# Fitting a minibinder to uroporphyrin-III C-methyltransferase

How can a small helical protein cover greasy side chains while satisfying the charges and backbone groups beside them? This site on bacterial uroporphyrin-III C-methyltransferase poses that problem, with tryptophans and valine lying among arginines and lysines.

Target sequence: MTQIWTKRAYAEAHANDGTRILVDRVWPRGVSKHDLNIAAWEKDVAPSKDLRQWFNHDPGKWDEFRDAYFAELDKRRDAVERIAGQVREGRVTLIYGAKDERHNNAVALKDYLERRSVT

Starting binder, 94 residues: MEEKFEELIEALEDIKEKFKEVGDDEDALDDLLDELNDVYSASDLIEDKEYKKEVDKIVDEIQDLMYLVFQKMNGIKLSKEIYNKYGNEYGLYQ

Computed backbone of the complex, before any changes:
């Protein structure tokens, strides 16, 4: 599973990132358009405000967050398919702002895309 | 808490005025994104239940405006309808 990567918005962009897609609802603080270097902003795949606030970066809630987020993504087919289309063309790096690199929306979205098949 | 909420509204209105006047200057648009982030962070700190409904509306406006700034940065021409929603010169049809 090397086709989809996740990377913090604050980490340096690299050519190996392929197509960089921002998947948060808000723009990352202090990062210029040039430095973020994204091909697209898919804000509609970001978790709902209520789900994000409930999760509040709590790793103990990760399994519940992921399941609820998958249910939200099931209702956002157009945005998910746009990302899946890019994955079929090459590497995609999902860009996110959260500090926790293991338990965040981009990691869950990657898991969703890999389970739902991008073929 | 009322004072913080009023400061939030004033900051957002100031950003809306700048947005109407900014044109296509990418540096100025980047500056607007930073200002919107500042207002977003301030709004996220308001936990008073009496203001939850109003704060949620402001958060939605901040997020919408961030995306509009991004669209302008990519050369997308914004409609008069969008400016009326967020502008004071076109606010006749809010």
């Amino acid at each position: 599973m090397t086709q989809i990567w996740t990377k913090r918005a604050y980490a340096e962009a690299h050519a190996n990132d392929g197509t960089r897609i921002l998947v948060d609802r808000v723009w990352p603080r202090g990062v210029s358009k040039h430095d973020l270097n994204i091909a697209a902003w898919e804000k509609d795949v970001a978790p709902s405000k209520d789900l994000r606030q409930w999760f509040n970066h709590d790793p103990g809630k990760w399994d519940e967050f992921r399941d609820a987020y998958f249910a939200e993504l099931d209702k956002r087919r157009d945005a998910v398919e746009r990302i899946a289309g890019q994955v079929r063309e090459g590497r995609v790096t999902l860009i996110y702002g959260a500090k926790d690199e293991r338990h965040n929306n981009a990691v869950a979205l990657k898991d969703y895309l890999e389970r739902r098949s991008v073929t | 808490m009322e004072e913080k909420f009023e400061e939030l509204i004033e900051a957002l209105e100031d950003i809306k005025e700048k947005f109407k006047e900014v044109g296509d200057d990418e540096d100025a648009l980047d500056d607007l994104l930073d200002e919107l982030n500042d207002v977003y962070s301030a709004s996220d700190l308001i936990e008073d239940k009496e203001y939850k409904k109003e704060v949620d509306k402001i958060v939605d406006e901040i997020q919408d405006l961030m995306y509009l700034v991004f669209q302008k940065m990519n050369g997308i021409k914004l409609s008069k309808e969008i400016y009326n929603k967020y502008g004071n010169e076109y606010g006749l049809y809010q």

All structures here, and all verdicts on whether binding rises, falls or holds, are computed rather than measured. Each candidate makes replacements in the parent sequence, the best design so far, and is compared with it. Residues belong to the binder unless labelled as the target's.

## Helix 3 and the target's tryptophans

Q: Phe70, in helix 3, rests against target Trp27, Ile38 and Trp41. What does F70Y do?

A: Predicted binding is improved, and F70Y enters the parent sequence. Tyrosine keeps those contacts and adds a hydrogen bond to the backbone of target Trp41, the likely source of the gain.

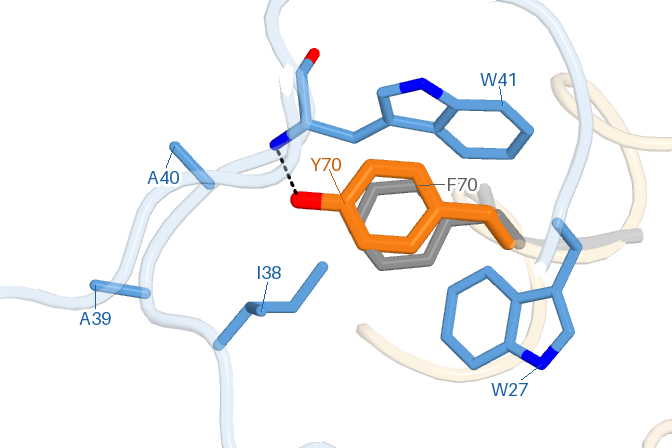
F70Y, with the old side chain gray, the new one orange, and target Trp27, Ile38, Ala39, Ala40 and Trp41 blue. The close-ups each come from a single predicted structure, whose polar contacts are dashed; the discussion ignores those that don't recur across predictions.

Q: Nearby Met73 lies against target Lys33 and hydrogen-bonds to it through its own backbone. How does M73H fare?

A: It scores far below the parent sequence. Histidine makes no lasting contact and the binder shifts, suggesting that a rigid ring cannot substitute for flexible methionine.

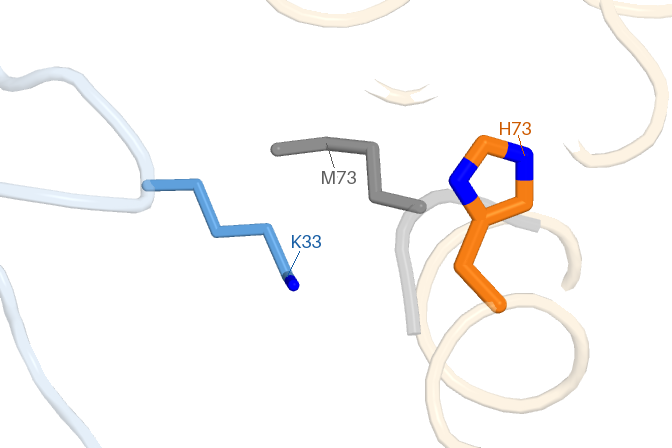
M73H beside target Lys33.

Q: Tyr70 bonds to the backbone of target Trp41, while Gln71 has no steady partner. What about Y70F with Q71E?

A: The pair is computed to be unfavorable. Glu71 finds no partner, and the hydrogen bonds from positions 70 and 73 disappear. The missing hydroxyl plausibly contributes.

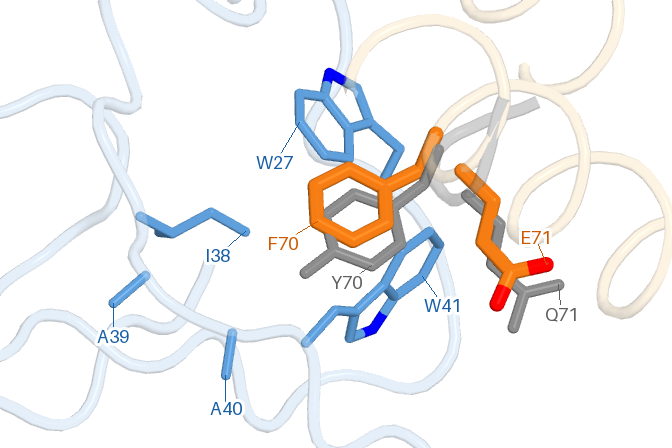
Y70F and Q71E with target Trp27, Ile38 and Trp41.

Q: What if M73D puts an acid where methionine touches target Lys33?

A: Predicted binding is greatly reduced. No salt bridge forms at Asp73, and the binder moves. Like histidine, aspartate probably lacks the nonpolar reach to lie along the lysine.

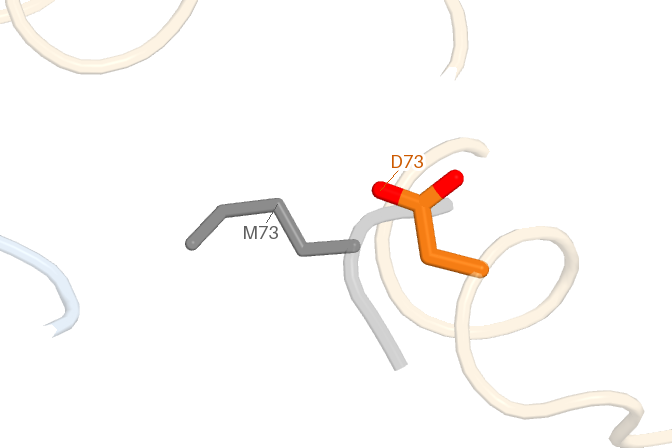
M73D, with the old binder laid onto the new pose.

## Across helices 2 and 3

Q: Leu33, in helix 2, leans on target Trp27. What follows from L33V?

A: This replacement is expected to hurt. Valine still touches target Trp27, but Met66 no longer does, and Asp30 leaves target Ser32. The shorter side chain may unsettle neighboring packing.

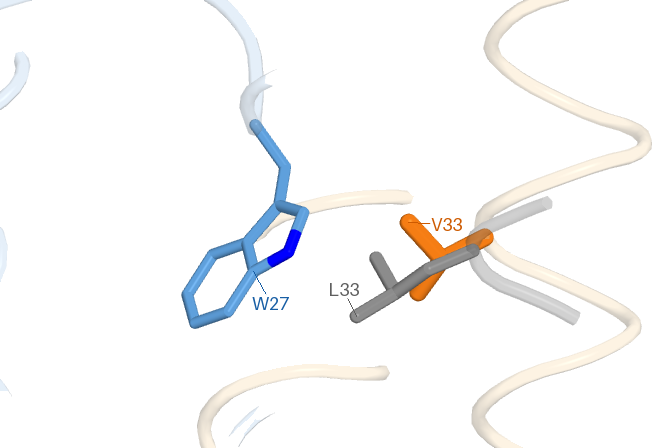
L33V beside target Trp27.

Q: Asp64, in helix 3, only grazes target Arg25. How does D64Y compare?

A: It is far inferior by the score. Tyr64 holds no contact, and Tyr70 loses its hydrogen bond. Removing negative charge near an arginine may matter, though the contacts hardly explain so large a drop.

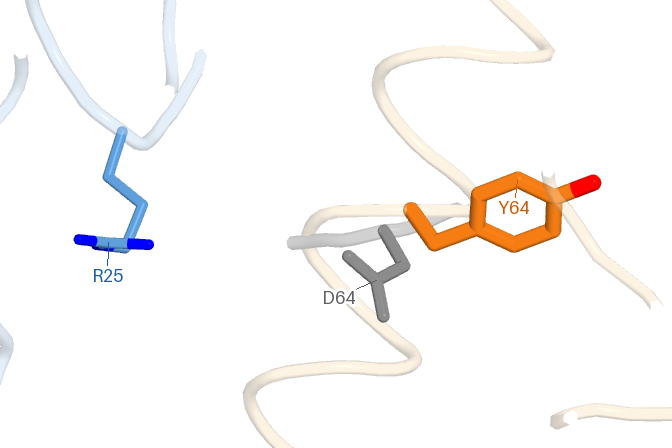
D64Y near target Arg25.

Q: Back at Leu33, against target Trp27, what does L33H bring?

A: Predicted binding is reduced. Histidine touches target Trp27 and Lys33, but the binder shifts and Asn37 trades hydrogen-bond partners. Taken with valine, this suggests that leucine's shape matters.

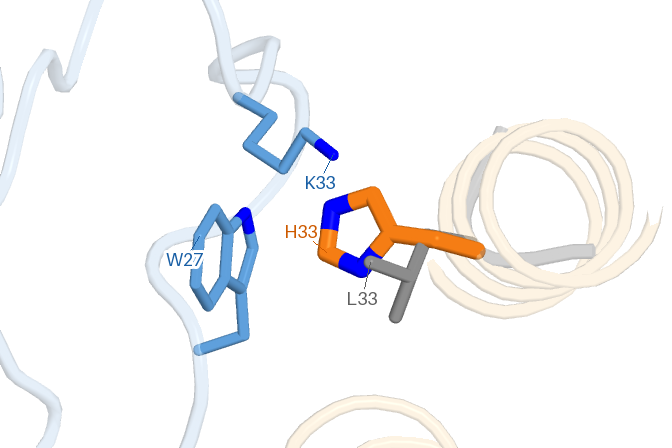
L33H with target Trp27 and Lys33, the old binder laid onto the new pose.

Q: Glu26, in helix 2, forms a salt bridge with target Lys33, and Glu81, in helix 4, sits near the like-charged target Asp44. What happens with E26R and E81M?

A: The candidate scores far below the parent sequence. Neither new residue holds a contact, and the binder shifts. Arginine probably repels the lysine, although the two replacements are not separated.

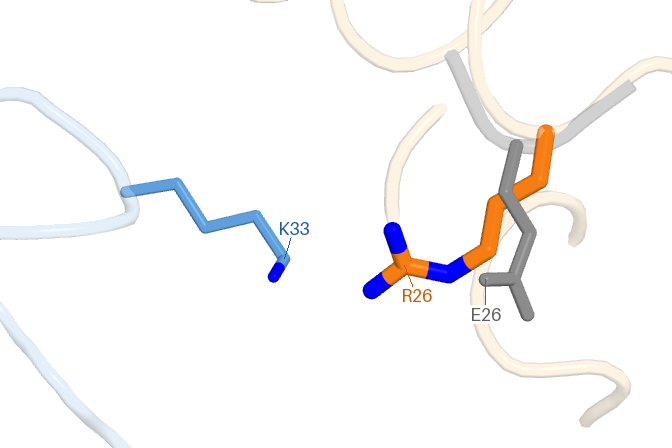
E26R with target Lys33, the old binder laid onto the new pose.

## Along helix 3 toward helix 4

Q: Tyr70 touches target Trp27, Ile38 and Trp41, whereas Lys80, in helix 4, has no steady target contact. How do Y70F and K80E perform?

A: Together they are inferior by the score. Glu80 gains no partner, and positions 70 and 73 again lose their hydrogen bonds, consistent with a useful tyrosine hydroxyl.

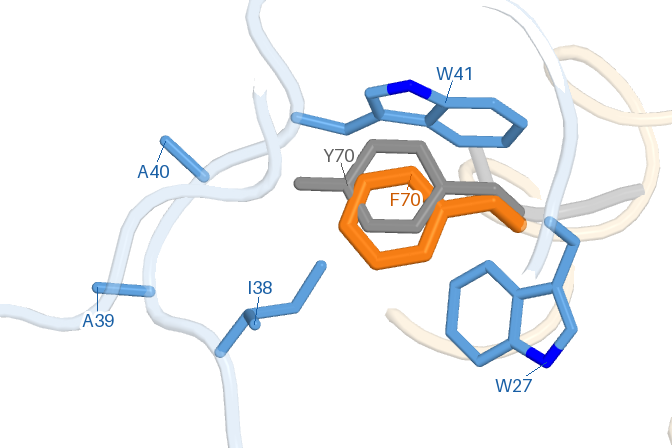
Y70F with target Trp27, Ile38 and Trp41.

Q: In helix 3, Met66 nestles among target Val26, Trp27 and Trp41, and Tyr67 meets target Trp41 and Lys43. What comes of M66Y with Y67L?

A: The combination is computed to be strongly unfavorable. The binder cannot be placed reliably, so its new contacts are unknown. Tyrosine might crowd the tryptophans, or leucine might cover too little.

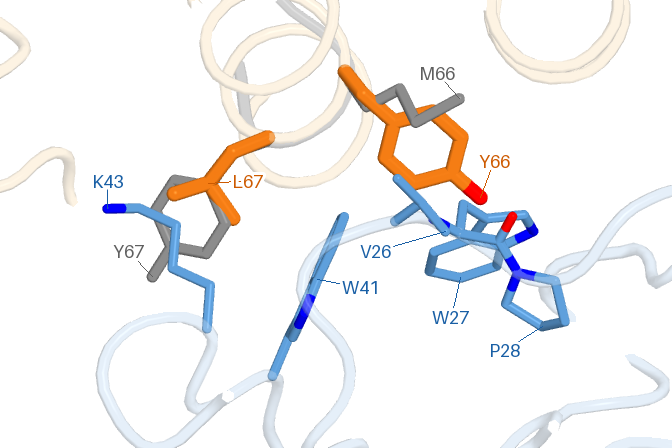
M66Y and Y67L laid onto the earlier pose, with target Val26, Trp27, Pro28, Trp41 and Lys43.

Q: Asn74, also in helix 3, just brushes target Lys33. What does N74E change?

A: Predicted binding is essentially unchanged, and the parent sequence stays. Glu74 forms a salt bridge with that lysine, but Tyr70 and Met73 lose their hydrogen bonds, which may cancel the gain.

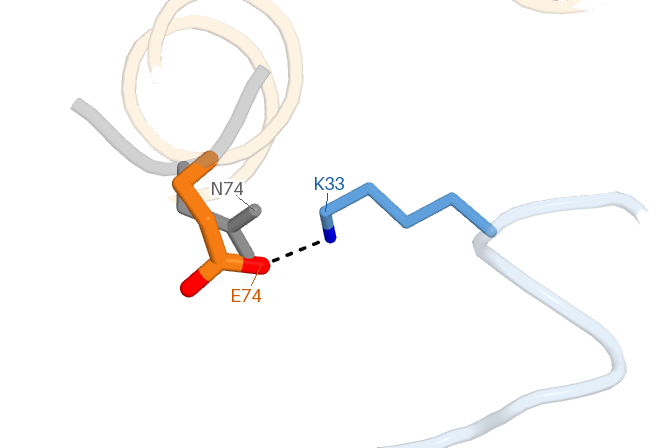
N74E beside target Lys33.

## Helix 2 and the target loop

Q: Asn37 touches target Arg29, bonds to it through its own backbone, and also bonds to the backbone of target Trp27. Where does N37F land?

A: It scores above the parent sequence and is carried forward. The ring lies against target Val26 and Arg29, and Asp34 gains contact with that arginine. Covering nonpolar surface apparently outweighs the lost hydrogen bonds.

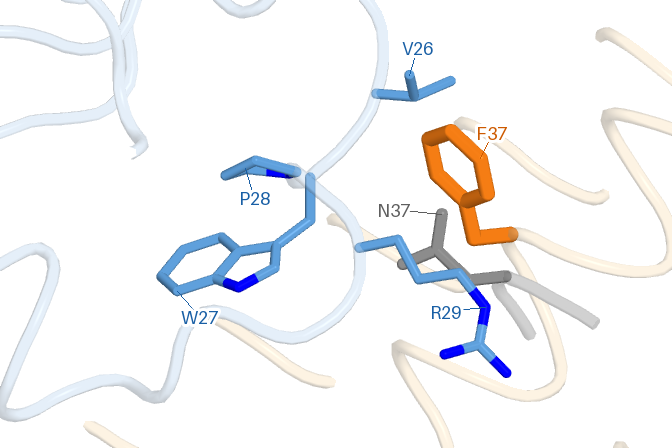
N37F with target Val26, Trp27, Pro28 and Arg29.

Q: Asp30 touches target Ser32 and bonds to the backbone of target Lys33. What is the effect of D30L?

A: The candidate scores about level and is not kept. Leucine still touches the serine, but the hydrogen bond goes, as do Glu26's salt bridge and Met66's contact with target Trp27. The contacts do not explain this tolerance.

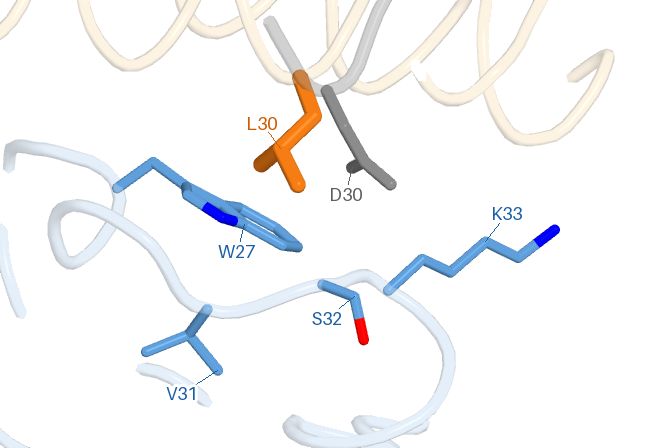
D30L with target Trp27, Val31, Ser32 and Lys33.

## Outside the contact surface

Q: Ser79 sits in a loop, without lasting target contact. What does S79T do?

A: It is expected to hurt badly. Thr79 has no partner either, yet the binder shifts, and target Lys33 pairs with Asp30 and Asp34 instead of Glu26. The added methyl may act indirectly by reshaping the loop.

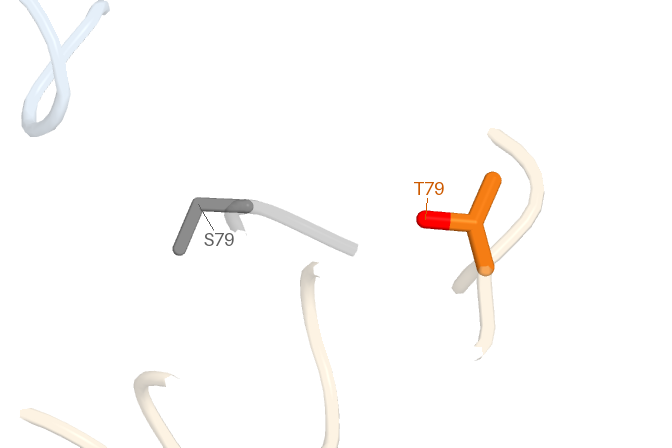
S79T, with the old binder laid onto the new pose.

Q: Neither Phe5, in helix 1, nor Leu45, in helix 2, steadily touches the target. How about F5L with L45E?

A: The pair is computed to be favorable, and both join the parent sequence. Neither new residue engages the target, so the contacts offer no explanation, and neither can take sole credit.

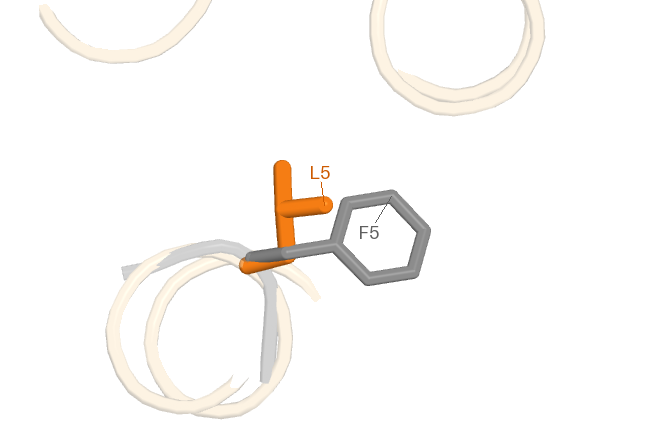
F5L in close-up.

## Facing the target's lysines

Q: Tyr67, in helix 3, rests on target Trp41 and Lys43. How does Y67F fare?

A: Predicted binding is sharply reduced. Phenylalanine touches the same residues, but the binder adopts a different pose. The hydroxyl may help set the orientation, though no modelled hydrogen bond to the target accounts for that.

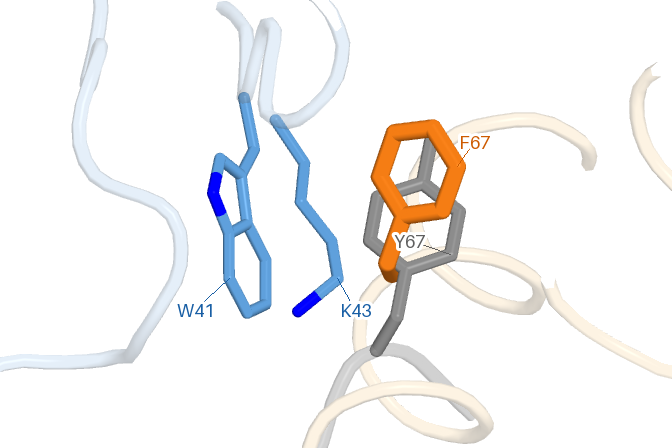
Y67F with target Trp41 and Lys43.

Q: Glu26, in helix 2, pairs with target Lys33. What results from E26K?

A: The candidate is far inferior by the score. Lys26 finds no partner, and the binder shifts, with Asp30 taking over the salt bridge. As with arginine here, charge repulsion is the likely cause.

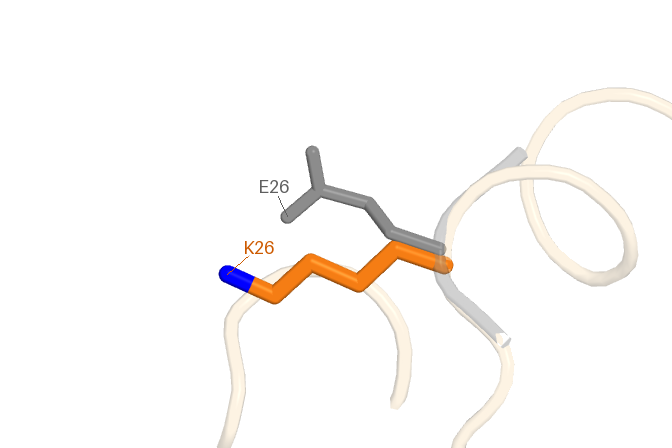
E26K, with the old binder laid onto the new pose.

## The whole interface

The best design carries F5L, N37F, L45E and F70Y. It scores far above the start, and its interface is predicted with confidence.

Final sequence: MEEKLEELIEALEDIKEKFKEVGDDEDALDDLLDELFDVYSASDEIEDKEYKKEVDKIVDEIQDLMYLVYQKMNGIKLSKEIYNKYGNEYGLYQ

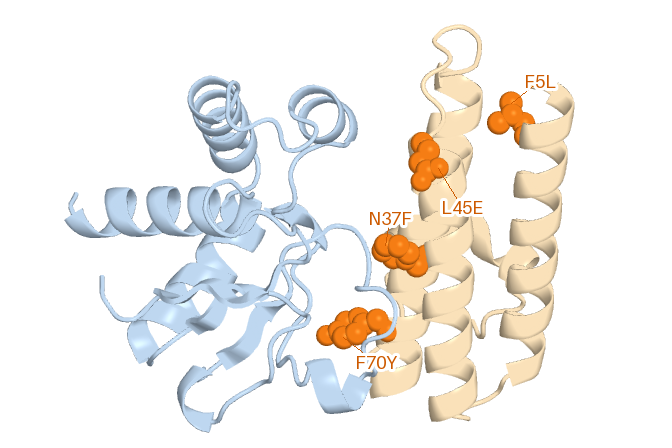
The final complex, with the target pale blue, the binder pale orange and the changed side chains as orange spheres.

The predictions favor a nonpolar center over target Val26, Trp27 and Trp41, built from leucine at binder position 33, phenylalanine at 37, methionine at 66 and tyrosines at 67 and 70. Both tyrosines score above phenylalanine, and Tyr70 bonds to the target backbone. Flexible Met73 suits the neighboring target Lys33.

Around that center they favor acids facing bases: Glu26 with target Lys33, Asp34 and Asp38 with target Arg29, and Asp44 with target Arg52. Of these acids, only Glu26 is tested by replacement.

They disfavor positive charge at binder position 26, histidine or aspartate at 73, valine or histidine at 33, and M66Y combined with Y67L. Positions with little or no target contact also need care, since D64Y and S79T are both expected to hurt greatly.